Antibody variants against a Pseudomonas DUF4123 domain-containing protein

The target was a DUF4123 domain-containing protein from Pseudomonas, or one domain of it: MSTKTTGAALKSFYAEPAVWLSHDGRPLHWIENIRLTINNSEVDDELCIQNLQDSDEVIILEGTIFSYQNLSEVMSLERYFKLWQRSLGSVFLGAFIPQAQYEKLSSIIEAAGGQILRSTTNA

The starting antibody Fv, numbered sequentially along each chain, was: VH: EVQLVESGAEVKKPGSSVKVSCKASGGSFSKSAISWVRQAPGQGLEWMGRILPAYDRTRYAQKFQGRVTITADESTSTAYMELSSLRSEDTAVYYCARLPLSPYRTALDYWGQGTTVTVSS VL: QSALTQPASVSGSLGQSVTISCTGTSSFLVAMYGVSWYQQHPGKAPNLMIYDTNRISGVSNRFSGSKSGNTASLTISGLQAEDEADYYCSSVTILLYVVFGGGTKLTVL

Structure prediction before any mutation:
């Protein structure tokens, strides 16, 4: 299927180290077989992403992301781009809450799609 | 031991084509990209394009788009580069080089010996 | 124009150190993708010396790679006559395109 996005969003994706590098700075992924439309005109792998205007209307038609960690593992560019965009909606929030409210508030946060990080520094 | 052995030197006339072979041994041909790089006399290295033999996927440098064709035969572990519409400025040494599909060495770690192509009338 | 810029030449005396710079037009080429270094003696194929900042097995510890911002550097210490060669920096993009710098001729005095 296709995904509509903007030139700004696609350029940000291509520039995101967490997408392309492991935490130790080694290559993680590469791309093959890109097909896009830009303002209703189809382009292929020859496209220079840096020439996109921020306001360009982009549709991702095809693209395959390969993993250096497992050459048999592939993911569609569209799917990976959507996963990356969802990750941008997350923030770290530290709070002091009454201990008696921990289970209730944790459940509310988890129901909203959040994650509870509990300190385990017993040493 | 990984080795890349290229075909022999060629002398060509302007307007003709040349096809250089690159046979790989001692390594994983299917887990690598094969790049072609040329070097004109007294000049620097110029990347022409590459193929992923296991996936039969190619990319070419824009300068060579339309004149270069890179292919591979996995059964013989051999890559080929064909350059058409030759001109005198295509006189160069043509190298094949291996890029392992590995995060530990994503670089051209083994090179062929080079194939001299001379274009003259 | 190359997207990686190197000085055309550098020189140093036997036993001294030299540094060859490689500056990218984009931080992706240096900071994100990393820069590799190749040594080429006359009439020979290039030889991979450094991948990003790591020496290739068998390469003398006199060769070291580093990077800062948009510039990678190759430093050769204890210069020897055999170090006289051409040196190329290179980067590999997420499309598996290979970019080369223009090359640097090292003369050992």

All structures and outcomes below were predicted by a structural model and, though plausible, have not been verified by measurement.

The first mutant, light-chain Y97F, scored level with the starting design, which remained the baseline. The CDR-L3 tyrosine had only grazed target D45 and E46. Phenylalanine rested against target E46 but offered nothing to complement its charge.

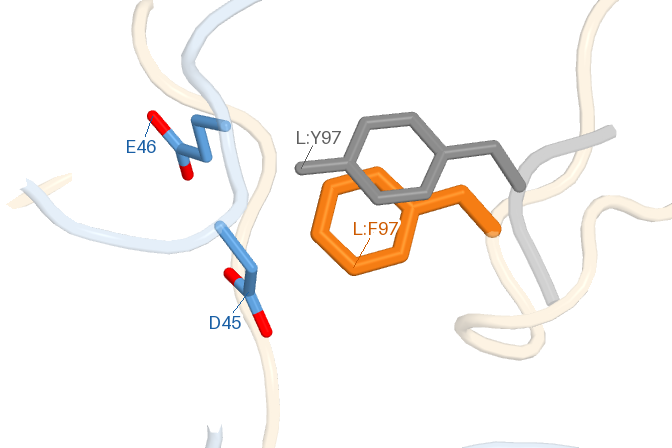
Light-chain Y97F beside target D45 and E46, with the old side chain in gray, the new one in orange and target residues in blue. Throughout, dashed lines are the polar contacts of just the one model drawn; the discussion ignores those that don't recur across predictions.

Light-chain Y97R gave a predicted gain and became the baseline. Arginine turned the marginal contact into a salt bridge with target E46. Since phenylalanine had reached the same residue without benefit, the positive charge probably made the difference.

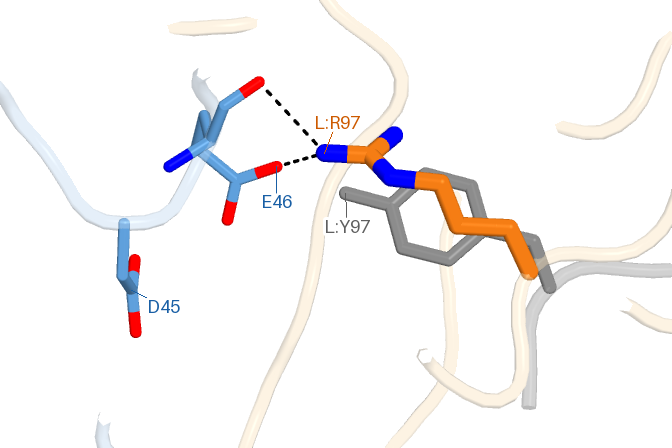
Light-chain Y97R beside target D45 and E46.

Heavy-chain L101Y scored below the baseline and was dropped. In CDR-H3, tyrosine met target W30 and L71 as leucine had, but heavy-chain T106 lost contact with target Y68. The larger ring may have disturbed the loop without finding new partners.

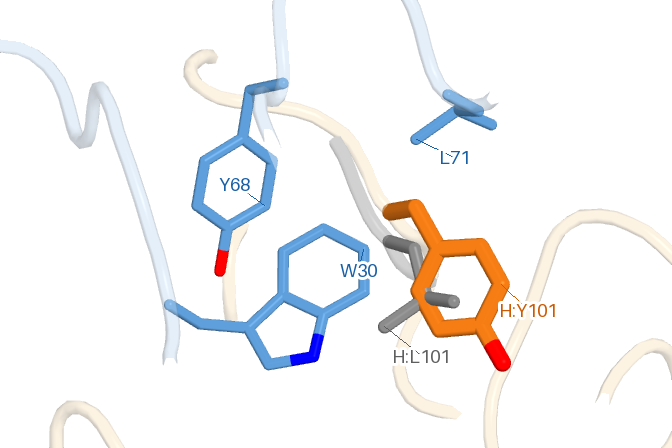
Heavy-chain L101Y with target W30, Y68 and L71.

Light-chain F28D was superior by the score and was kept. This CDR-L1 position was peripheral: phenylalanine brushed target A15 and Q50, and aspartate only just reached target K11. Elsewhere, light-chain Y33 gained a hydrogen bond to the backbone of target H29 and a contact with target Y68, while heavy-chain P103 met target F96. The benefit may therefore have been indirect, arising from how the loops settled on the target.

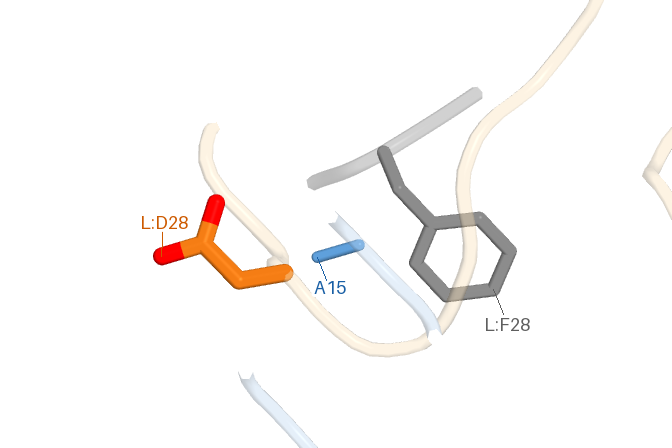
Light-chain F28D near target A15, with the old binder superimposed on the new pose.

Heavy-chain K31E together with light-chain L96P brought a predicted loss, and neither was retained. The CDR-H1 glutamate kept lysine's contact with target L71, and the CDR-L3 proline kept leucine's with target W30. Light-chain M32 and Y33 even added contacts with target A15 and W20, respectively, so the contacts did not explain the loss. Either the charge reversal or proline's constraint on the backbone could have been responsible.

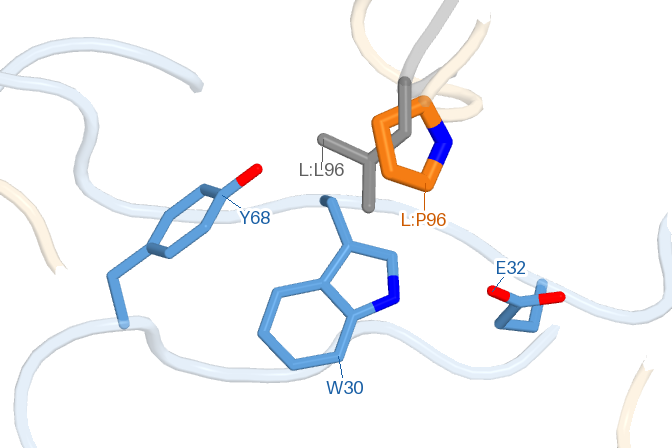
Light-chain L96P with target W30, E32 and Y68.

The heavy-chain S102F mutant was expected to be a weaker binder and was set aside. The CDR-H3 serine had skimmed target Y68, whereas phenylalanine found no stable partner. Neighboring heavy-chain P103 came away from target P27 and Y68, and heavy-chain L52 from target W30. These losses apparently outweighed additions elsewhere, including a hydrogen bond from heavy-chain R57 to target N33.

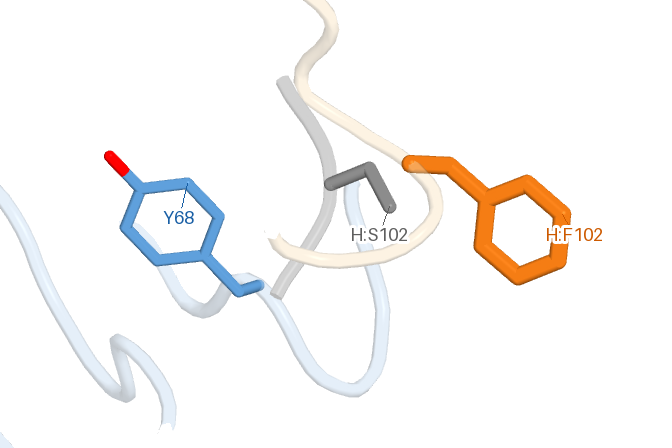
Heavy-chain S102F near target Y68.

Heavy-chain R57I with light-chain M32I scored above the baseline, and both were carried forward. In CDR-H2, isoleucine lay against target E32 and F66, as arginine had. In CDR-L1, methionine had scarcely reached target L21, while isoleucine engaged both target W20 and L21. A branched nonpolar side chain suits such aromatic and aliphatic neighbors, but the paired change left the credit unassigned.

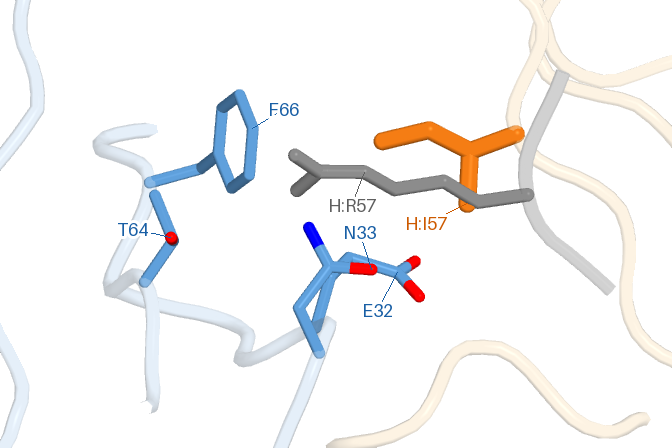
Heavy-chain R57I with target E32, N33, T64 and F66.

Combining heavy-chain L101F with light-chain I94W produced a large predicted loss, so the baseline stood. Phenylalanine preserved the contacts with target W30 and L71. In CDR-L3, tryptophan kept isoleucine's contacts with target Y14, W20 and I31, including the backbone hydrogen bond to I31, and also reached target I34. No missing contact accounted for the result. The bulkier rings may have fitted poorly, as heavy-chain L101Y had suggested, though their separate costs were unknown.

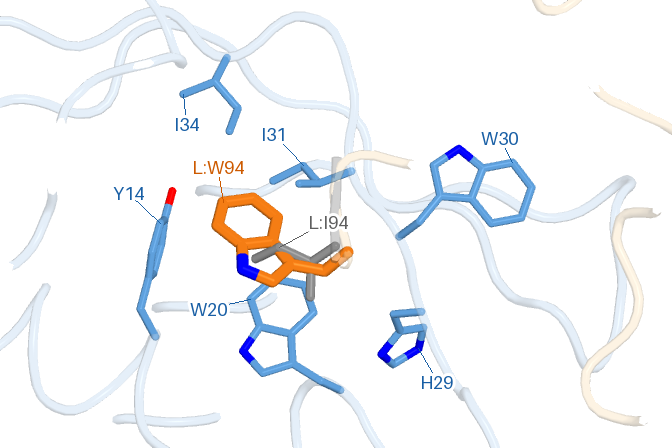
Light-chain I94W among target Y14, W20, I31 and I34.

Light-chain L95Y left the score essentially unchanged and was not adopted. Leucine in this CDR-L3 position touched target I31. Tyrosine did too, adding a contact with target I34 and a hydrogen bond to the backbone of target L47. The cost of removing water from its hydroxyl may have offset these additions.

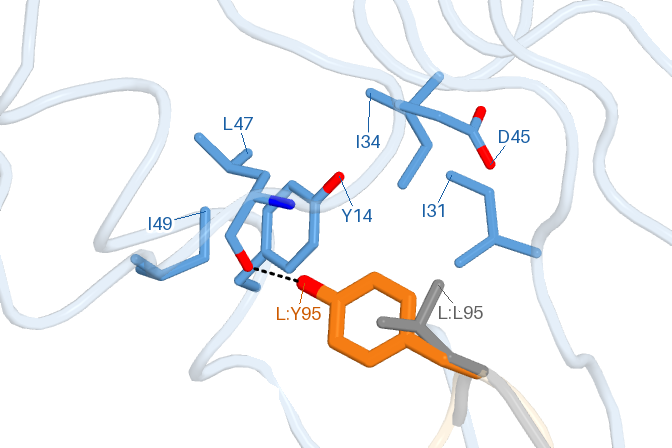
Light-chain L95Y with target I31, I34 and L47.

Heavy-chain P103A with light-chain L29M scored about the same as the baseline, which was retained. Alanine kept proline's contact with target Y68 but gave up target P27 and F96. In CDR-L1, methionine preserved leucine's contact with target Y14 and extended to target Q50. Both substitutions may have been neutral, or their effects may have canceled.

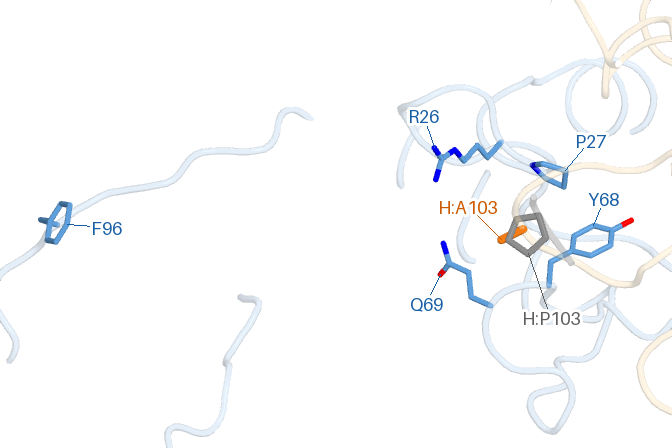
Heavy-chain P103A with target P27, Y68 and F96.

Light-chain I94F was inferior by the score and was discarded. Phenylalanine maintained the contacts with target Y14, W20 and I31 and the backbone hydrogen bond. Light-chain L29, however, parted from target Y14, although heavy-chain L52 and R59 gained interactions with target E32 and I31, respectively. Taken with the tryptophan mutant, this suggested that the site accommodated isoleucine more readily than an aromatic ring.

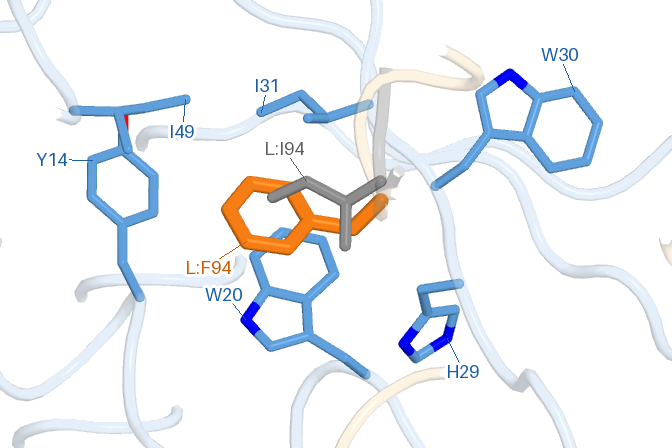
Light-chain I94F among target Y14, W20 and I31.

Light-chain Y51D gave neither a predicted gain nor a loss and was not kept. This framework tyrosine lay at the fringe of target P27, and aspartate made no lasting contact. Heavy-chain T106 left target Y68 and replaced heavy-chain P103 against target P27, seemingly an even exchange.

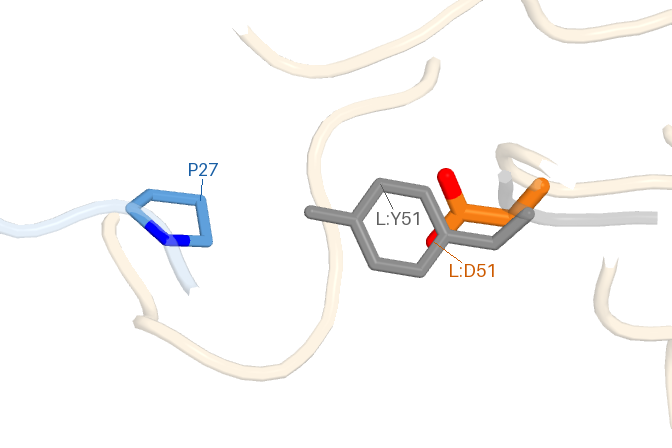
Light-chain Y51D near target P27.

Heavy-chain Y55M was comparable by the score, leaving the baseline in place. The CDR-H2 tyrosine leaned on target F66 and hydrogen-bonded to the backbone of target L71. Methionine gave up that bond but touched both target F66 and W30, so its flexible nonpolar side chain may have compensated.

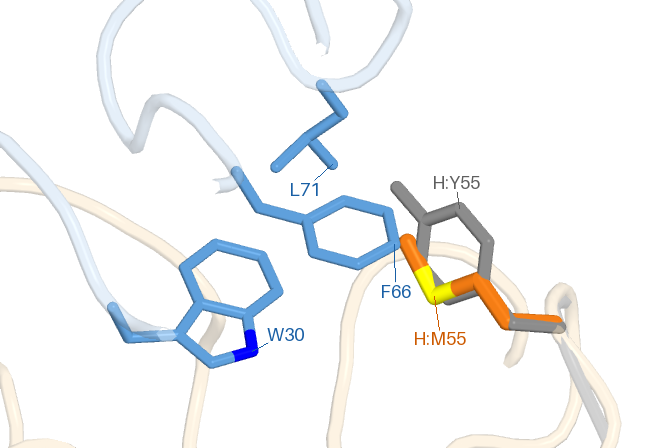
Heavy-chain Y55M with target W30, F66 and L71.

With light-chain Y33F, the antibody was expected to be a weaker binder, and tyrosine stayed. It had contacted target L21, P27 and Y68 and hydrogen-bonded to the backbone of target H29. Phenylalanine retained only target P27. Because the two differ by just a hydroxyl, that group probably anchored the ring among its neighbors.

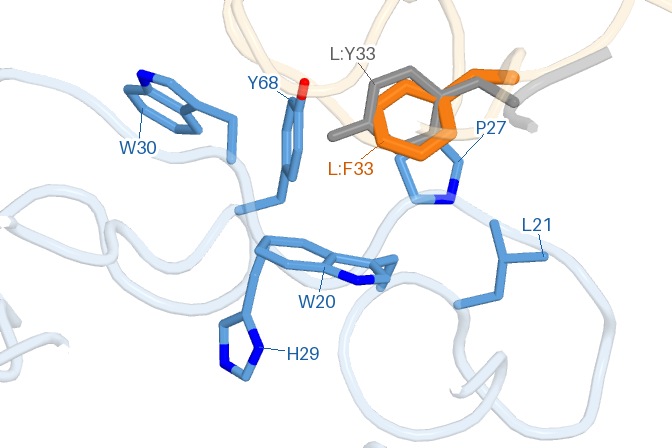
Light-chain Y33F with target L21, P27, H29 and Y68.

Light-chain I32S scored on a par with the baseline and was not taken up. Serine lost isoleucine's contact with target W20 and only grazed target L21, while light-chain L29 and L95 also lost contacts. This tolerance hinted, without proving it, that heavy-chain R57I had contributed more to the earlier paired gain.

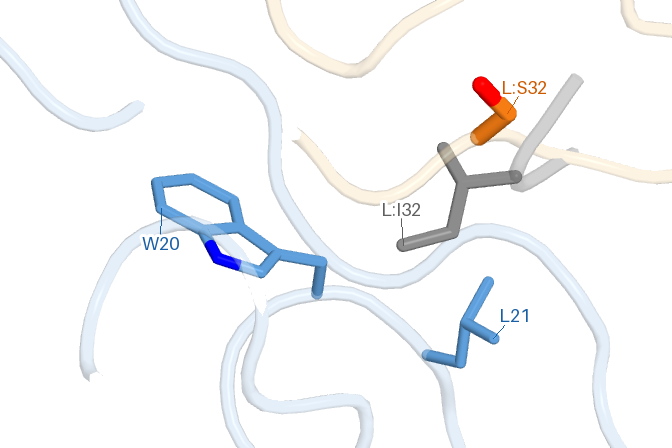
Light-chain I32S beside target W20 and L21.

The best design carried heavy-chain R57I and light-chain F28D, M32I and Y97R. It scored far above the start, and its interface was predicted with confidence.

Its sequence was: VH: EVQLVESGAEVKKPGSSVKVSCKASGGSFSKSAISWVRQAPGQGLEWMGRILPAYDITRYAQKFQGRVTITADESTSTAYMELSSLRSEDTAVYYCARLPLSPYRTALDYWGQGTTVTVSS VL: QSALTQPASVSGSLGQSVTISCTGTSSDLVAIYGVSWYQQHPGKAPNLMIYDTNRISGVSNRFSGSKSGNTASLTISGLQAEDEADYYCSSVTILLRVVFGGGTKLTVL

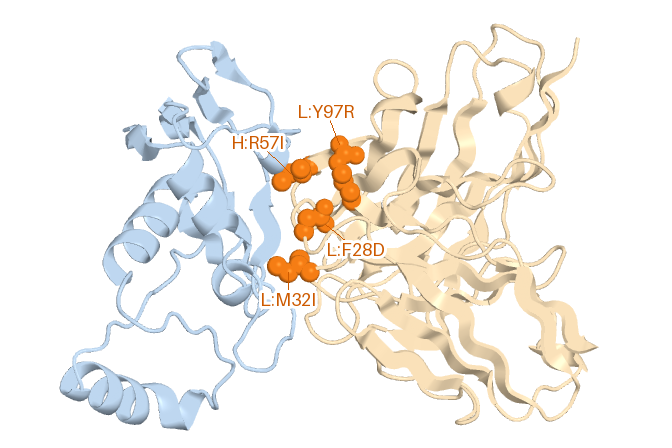
The final complex, with the target in pale blue, the binder in pale orange and side chains differing from the start as orange spheres.

The predictions favored nonpolar contacts with this target's aromatic residues and positive charge opposite its acidic ones. Light-chain R97 paired with target E46. Heavy-chain R50 bridged to target E32, and heavy-chain R59 to target E32, D45 and E46, although neither was varied. Aliphatic side chains were preferred at heavy-chain L101, against target W30 and L71, and at light-chain I94, against target Y14, W20 and I31. Light-chain Y33 fared better with its hydroxyl, which bonded to the backbone of target H29. Aspartate was favored over phenylalanine at light-chain position 28, as was the pair of isoleucines at heavy-chain 57 and light-chain 32.

The predictions disfavored aromatic rings at heavy-chain positions 101 and 102 and light-chain 94, along with the combination of heavy-chain K31E and light-chain L96P. Heavy-chain 55 and light-chain 32, 51 and 95 tolerated the alternatives tried, and additional contacts alone did not ensure a predicted gain.